The target was the UPF0301 protein ADK67_01660.

Target sequence: MLGVRPDADVEPGSLLVAAPSLTDPNFRRTVVYVIDHRDEGSLGVVLNRPSEVAVHDVLPAWGPHVSRPQAVYIGGPVEQKTALCLAALRTGEDLASLDGVVGVHGPVALVDLDADPDVLVAKVRGMRVFAGYSGWGQGQLGNEVGRGDWIVVKGLPDDVLTPPNVDLWGRVLRRQGMPTALMATFPTDIRRN

Starting binder sequence: NLARNEALRPLYREILEKVLDEMVRASGTEKARRLKEEYLDKATSAAARGSAADVRFLLLEAIIKSGARSAFKTFKEAIAEIRRMQ

Backbone model:
């Protein structure tokens, strides 16, 4: 017990899976990819909220290169006019030597959207553009994890690129095994019969 | 090593101001100028505590909030330099 913090397992590349009891409209049934987590706060993007906005319409140079459905995803409520891009690098690519990216975890990196997408396209398996992000202040994420709002699990690079027809929330919970997998049986809308 | 990092505070501030100046230039907005003012002192204090990881978080957060799209090279160079100093 002593020395175990509620956020001890949170690190870049972790997923924060909204518990069924988390009803905040910004986060209900979401999966958040953690970009960074420190004592000063945390940064992440919601992976499973596609929008109707095509990337081509806001970032024309990037539209052909982002993963299907080539839509802007809603990364969170903070600074929704600001775009972020995550990419998964191909096997064998060296993040440290690659211009135009900042490493997050393993093959996952933030992409500089002023970089030349033609330079990056051969080096990535896929990319996704997010409008806005999810932010936590000092101690805030730890409190939310501690009271059960988030299930903290390891992310996979392909989670970032999950297509919208896949229920990422349920998929992530099921791969954790029992008893966590039982949470995946909760309905999408609590007003369902 | 804390006393050493505190003595280096003016040098850390100089390195960090260069990154935040690039953020301001890349963004071109008054918001980015205000973010520089907010984050420079925070990041300098984190460097003076010996926490390059906290510096990285603060600079990344500022860059993301500003909407600057071309500051990553200067950011990466500054973090590497601060780590070498510590």
């Amino acid at each position: 017990m002593l020395g175990v913090r509620p956020d001890a397992d949170v690190e870049p590349g972790s997923l924060l899976v909204a518990a069924p009891s988390l009803t905040d409209p910004n986060f209900r049934r979401t999966v958040v990819y953690v970009i960074d987590h420190r004592d000063e706060g945390s940064l992440g993007v919601v992976l499973n909220r596609p929008s109707e906005v095509a990337v081509h319409d806001v970032l024309p140079a990037w539209g052909p290169h982002v993963s299907r459905p080539q839509a802007v995803y809603i990364g969170g409520p903070v600074e929704q006019k600001t775009a972020l891009c995550l990419a998964a690098l191909r096997t064998g690519e060296d993040l440290a030597s690659l211009d135009g990216v900042v490493g997050v975890h393993g093959p996952v990196a933030l992409v500089d959207l002023d970089a030349d997408p033609d330079v990056l396209v051969a080096k990535v398996r896929g990319m996704r553009v997010f409008a806005g992000y999810s932010g936590w202040g000092q101690g805030q994420l730890g409190n939310e994890v501690g009271r059960g709002d988030w299930i903290v699990v390891k992310g996979l690079p392909d989670d970032v690129l999950t297509p919208p027809n896949v229920d990422l929330w349920g998929r992530v919970l099921r791969r954790q095994g029992m008893p966590t997998a039982l949470m995946a049986t909760f309905p999408t809308d609590i007003r369902r019969n | 090593n804390l006393a050493r990092n505190e003595a280096l505070r003016p040098l850390y501030r100089e390195i960090l101001e260069k990154v935040l100046d690039e953020m301001v230039r890349a963004s071109g907005t008054e918001k980015a100028r205000r973010l520089k003012e907010e984050y420079l002192d925070k990041a300098t204090s984190a460097a003076a505590r010996g926490s390059a990881a906290d510096v990285r978080f603060l600079l990344l957060e500022a860059i993301i909030k500003s909407g600057a799209r071309s500051a990553f090279k200067t950011f990466k160079e500054a973090i590497a330099e601060i780590r070498r100093m510590q």

All structures and binding effects described here were computed, and would need to be confirmed by experiment.

The first mutant, A to G at binder position 53, was predicted to perform far better against the target than the starting design. In helix 3, alanine had rested against target R38, whereas glycine only grazed target D36 and R38. The binder's neighbouring D54 exchanged its salt bridge with target R38 for hydrogen bonds to the backbone of target D39 and E40, despite nearing the negative charge of D39. Removing the methyl group may have let the helix settle closer. The swap was carried forward.

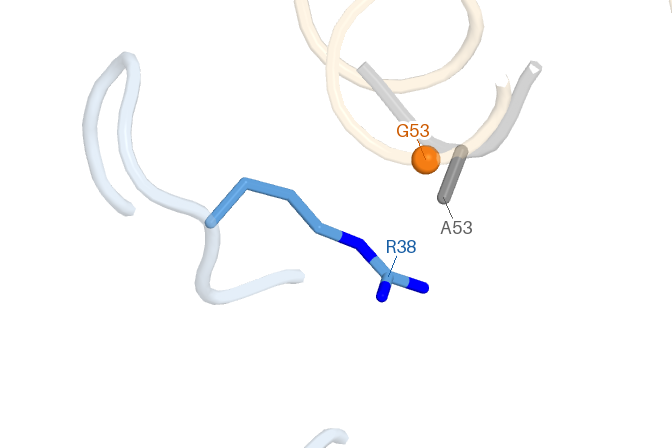
A to G at position 53 beside target R38, with the old side chain in gray, the new residue in orange and the target in blue. Dashes in these pictures mark polar contacts in a single prediction; the text follows the consensus of the predictions, so the two can differ.

Next came F to L at position 75, which was expected to worsen binding greatly relative to the best design so far. The phenylalanine in helix 4 had touched target V102, but leucine found no lasting contact, perhaps for lack of reach. Elsewhere, binder D54 reverted from its backbone hydrogen bonds to pairing with target R38, and binder R69 lost its salt bridge to target D114.

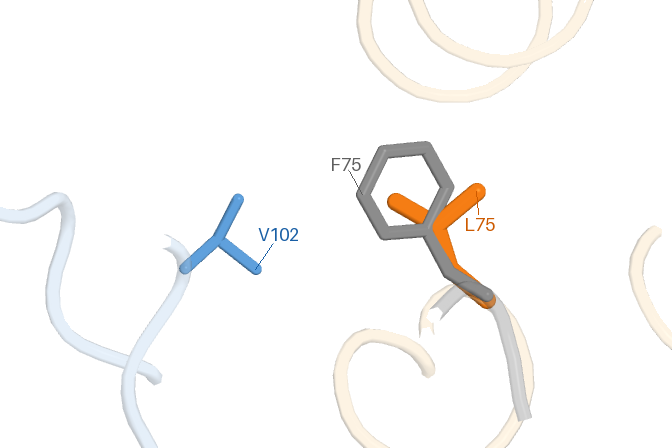
F to L at position 75, shown with target V102.

The mutant with F to Q at position 57 probably bound far worse, according to the prediction. From helix 3, the ring had lain across target D36, R38, E40, G41, S42 and L43. With glutamine, the binder could not be placed reliably, suggesting that a flexible polar chain was a poor substitute for that broad, flat surface.

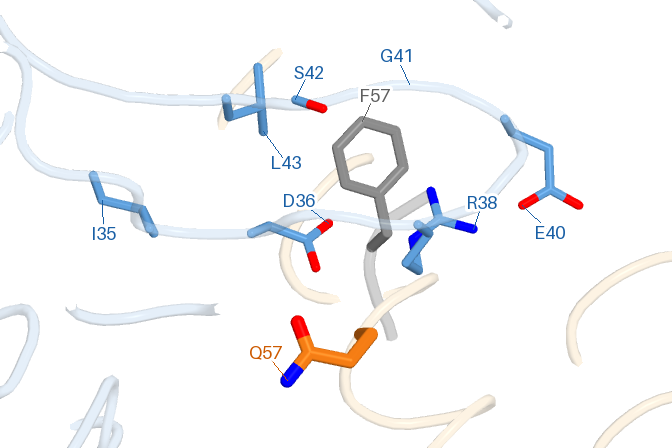
F to Q at position 57, with target I35, D36, R38 and E40 to L43.

Applied to the best design so far, D to H at position 54 strongly disfavored predicted binding. The aspartate in helix 3 had hydrogen-bonded to the backbone of target D39 and E40, and the histidine mutant gave no dependable complex. A small carboxylate may have suited this loop's backbone well enough to offset the acidic side chains nearby.

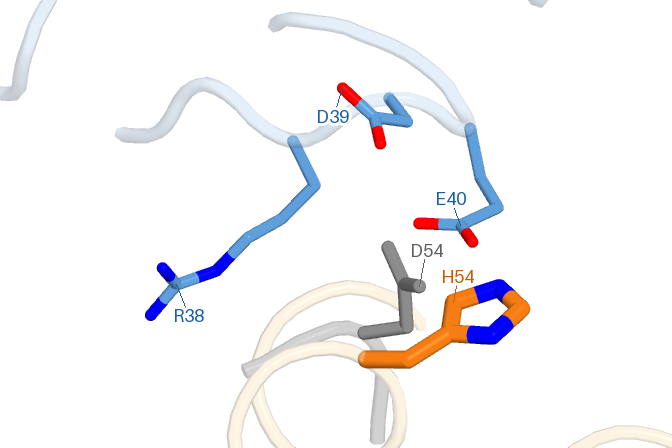
D to H at position 54, beside target R38, D39 and E40.

With R to Y at position 56, the binder was computed to perform far worse than the best design so far. This helix 3 arginine had formed a salt bridge with target D36 and a hydrogen bond to the backbone of target G103. The mutant's position on the target was uncertain, but a neutral ring could not have supplied the same charge pairing.

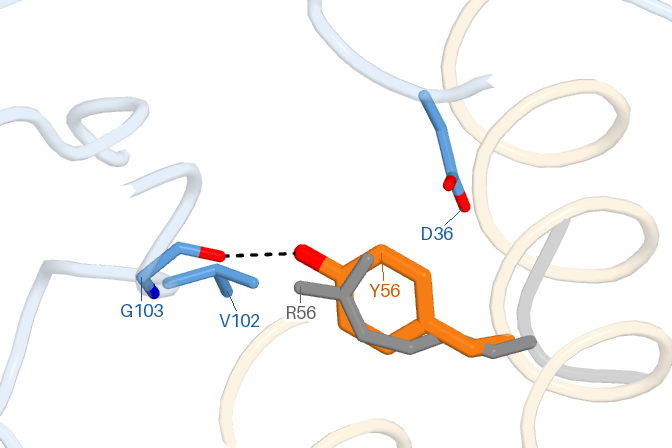
R to Y at position 56, with target D36, V102 and G103.

Another mutant carried F to T at position 57, which sharply weakened modelled binding. No trustworthy arrangement emerged to replace the ring's contacts along the target's D36 to L43 stretch. Threonine, short and branched near the backbone, was presumably unable to cover that surface.

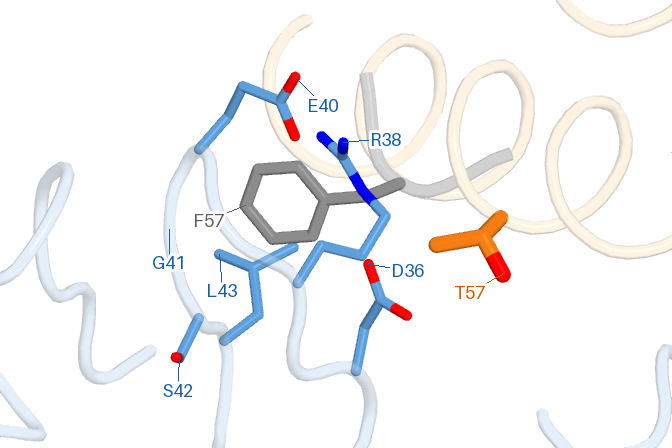
T in place of F at position 57, facing target D36, R38 and E40 to L43.

The mutant with R to K at position 49 was predicted to bind less well than the best design so far. Arginine had reached from helix 2 to form a salt bridge with target E40, whereas lysine held no consistent contact. Since both are positive, arginine's length and forked, hydrogen-bonding tip probably mattered.

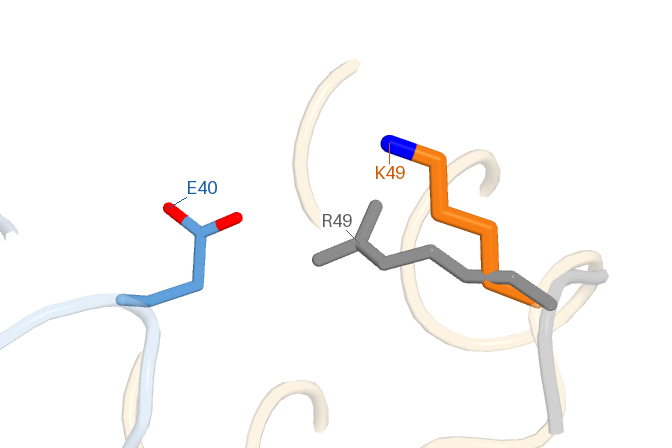
R to K at position 49, shown with target E40.

Swapping F to I at position 72 weighed heavily against computed binding. The ring in helix 4 had spanned target V101, V102, L110, V111 and D112, of which isoleucine retained only D112. Hydrophobic character alone was apparently insufficient without the size and shape to cover this largely nonpolar patch.

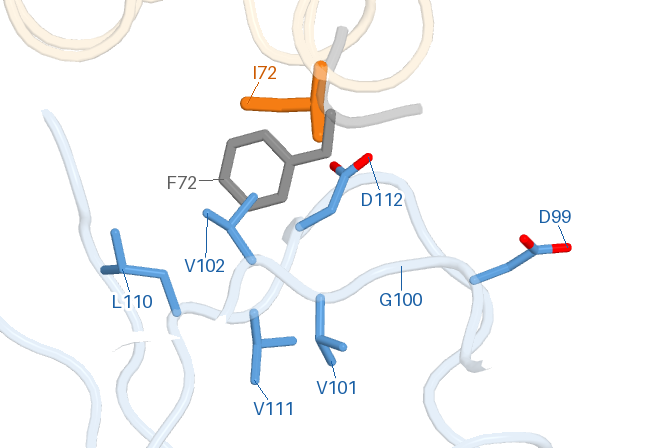
F to I at position 72, with target D99 to V102 and L110 to D112.

Against the target, the mutant with I to W at position 64 was expected to fare far worse than the best design so far. Isoleucine in helix 3 had nestled against target L84 and Y133, while tryptophan left the binding geometry unresolved. Its bulky indole may have been too large for this hydrophobic site.

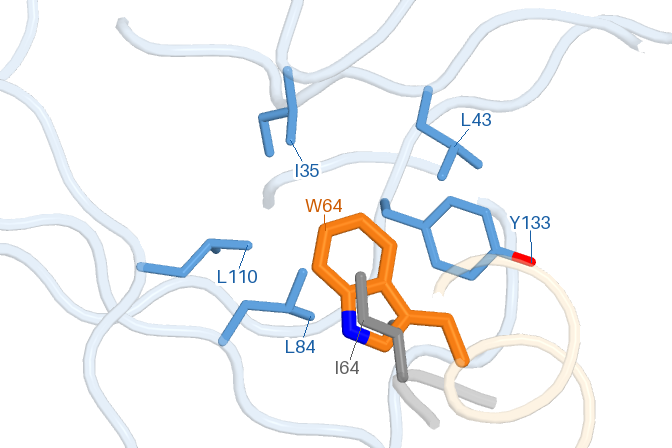
I to W at position 64, among target I35, L43, L84, L110 and Y133.

The next swap was L to K at position 58, which greatly reduced predicted binding. Leucine in helix 3 had leaned on target E40. Although lysine might have paired with that glutamate, no reliable complex was obtained. Nonpolar packing may have mattered more than charge here, though the contacts did not settle the cause.

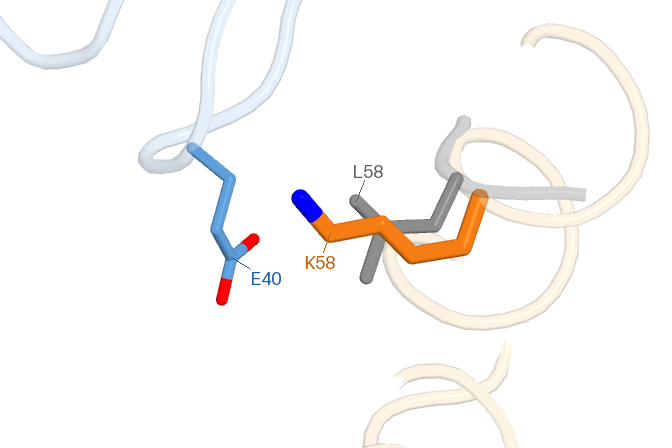
L to K at position 58, beside target E40.

With F to I at position 75, the modelled binder probably held the target far less well. Like leucine, isoleucine failed to maintain the contact with target V102. Binder K76 also came away from that valine, binder L60 from target L43, and binder D54 lost its hydrogen bond to target E40. Both swaps at this position suggested that the ring helped seat the wider interface.

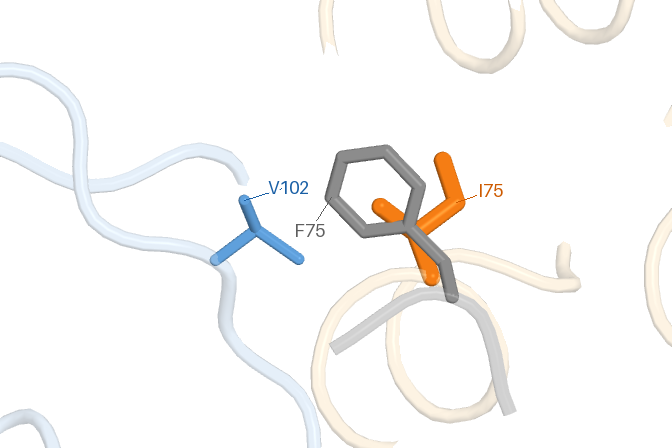
F to I at position 75, shown with target V102.

Introduced into the best design so far, D to P at position 54 was computed to be highly unfavorable for binding. The mutant had no well-defined placement on the target. Proline, like histidine, lacks the carboxylate that had probably secured the backbone of target D39 and E40, and it may also have distorted helix 3.

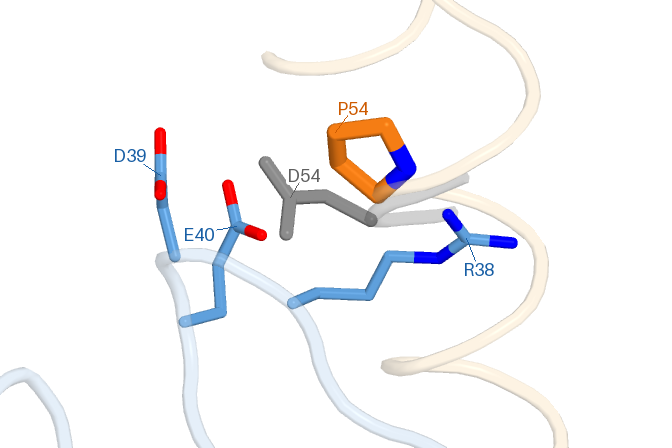
D to P at position 54, with target R38, D39 and E40.

The mutant with L to N at position 60 fell far below the best design so far in predicted performance. Leucine in helix 3 had met target L43 and L110, whereas asparagine left the complex in doubt. Burying a polar amide against these leucines would probably have cost it hydrogen bonds to water with little in return.

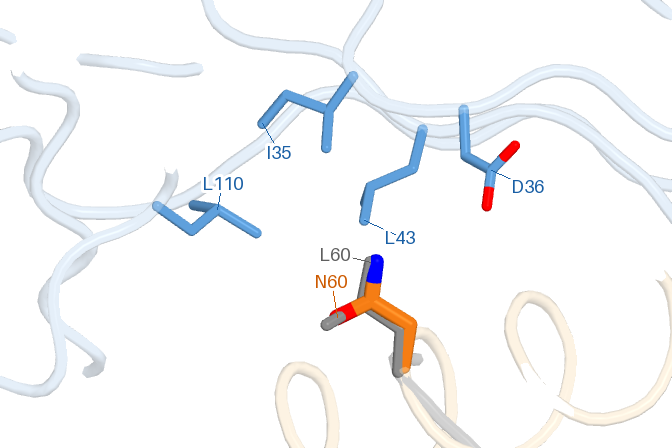
L to N at position 60, among target I35, D36, L43 and L110.

Then came F to N at position 57, which was expected to impair binding severely. As with glutamine and threonine, there was no convincing bound structure to inspect. The small amide presumably could not reproduce the ring's packing over target G41 and its neighbours.

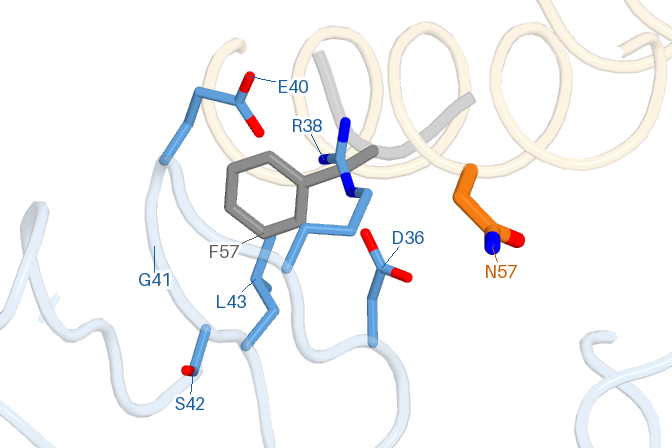
F to N at position 57, with target D36, R38 and E40 to L43.

The mutant with F to R at position 57 was predicted to bind far more weakly. Arginine still touched target D36 and R38 and hydrogen-bonded to the backbone of target G41, but the ring's packing along target E40 to L43 disappeared. Binder D54 also lost its backbone hydrogen bonds. Length and a new polar bond apparently could not replace a broad nonpolar face.

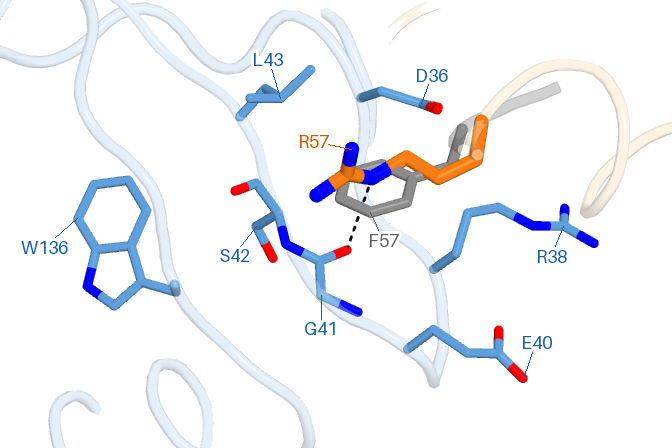
F to R at position 57, with target D36, R38, E40 to L43 and W136.

Applied to the best design so far, K to R at position 42 favored predicted binding. Lysine in helix 2 had made no persistent contact, whereas arginine formed a salt bridge with target E40. Binder D54 also ceased to lie close to that glutamate's like charge. As at binder position 49, arginine seemed better able to engage this acid, and the swap was kept alongside G53.

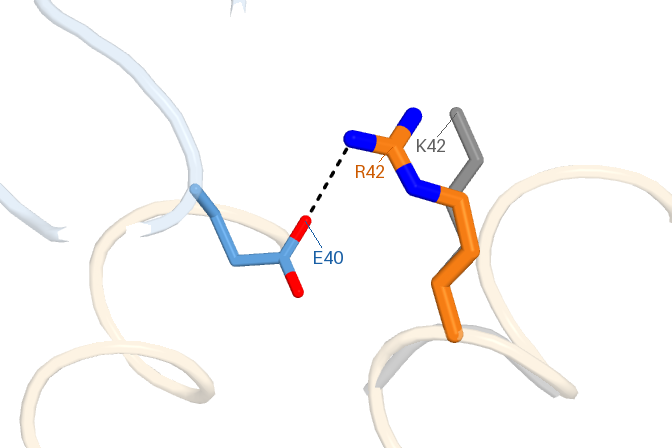
K to R at binder position 42, beside target E40.

With R to T at position 69, the binder was computed to outperform the best design so far. Arginine in helix 4 had contacted target L113 and formed a salt bridge with target D114. Threonine instead sat against target D112, hydrogen-bonding to it and to the backbone of target L113. Binder S70 gained a backbone hydrogen bond to target D112, and binder K65 gained contacts with target E79 and Y133. The shorter side chain may have allowed a closer fit that outweighed the lost salt bridge, and the swap was retained.

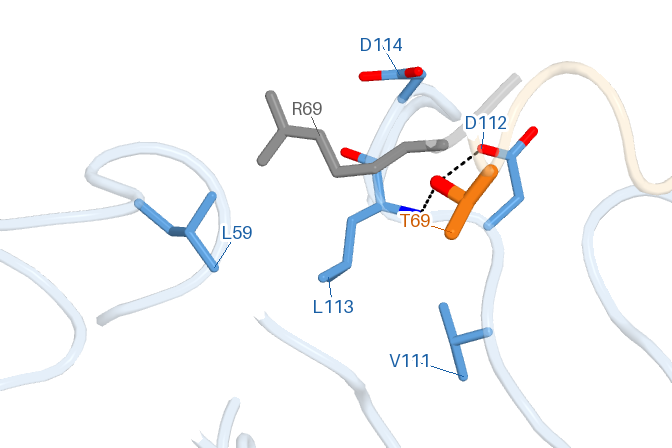
R to T at position 69, with target L59 and V111 to D114.

A further mutant carried F to Q at position 72, which made predicted binding much worse than that of the best design so far. The ring had covered target V102, L110, V111 and D112, and with glutamine the binder's placement became unreliable. Together with the isoleucine result, this pointed to a need for a large hydrophobic ring.

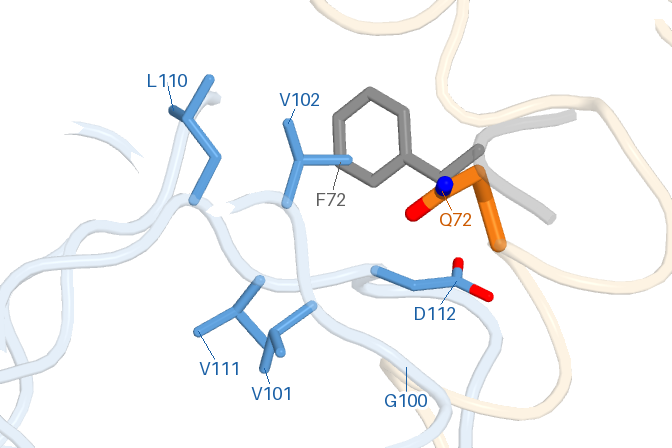
F to Q at position 72, laid onto the earlier design's pose, with target G100 to V102 and L110 to D112.

The best design overall combined A to G at position 53, K to R at position 42 and R to T at position 69. It was predicted to bind far better than the start, with a confidently modelled interface.

Final binder sequence: NLARNEALRPLYREILEKVLDEMVRASGTEKARRLKEEYLDRATSAAARGSAGDVRFLLLEAIIKSGATSAFKTFKEAIAEIRRMQ

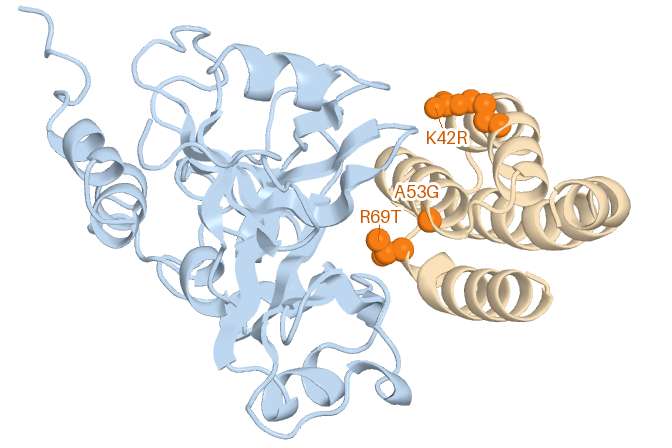
The whole final complex, with the target in pale blue, the binder in pale orange and the side chains that differ from the start as orange spheres.

Taken together, the predictions favored a binder with a closely fitted hydrophobic face on helices 3 and 4. Binder F57 lay over the target's D36 to S42 segment, F72 over target V102 and L110 to D112, and F75 against target V102. Binder L60 and I64 supplied medium-sized nonpolar side chains for the patch formed by target L43, L84, L110 and Y133.

Around this face, the predictions favored arginine at binder positions 42 and 49 for target E40, and at position 56 for target D36. Small residues were preferred beside the target's loops: glycine at binder position 53, aspartate at 54 for the backbone of target D39 and E40, and threonine at 69 for target D112 and L113. The binder changes to avoid were polar or charged replacements at 57, 58, 60 and 72, smaller aliphatic side chains at 72 and 75, tryptophan at 64, lysine for the arginines facing target E40, and loss of D54 or R56.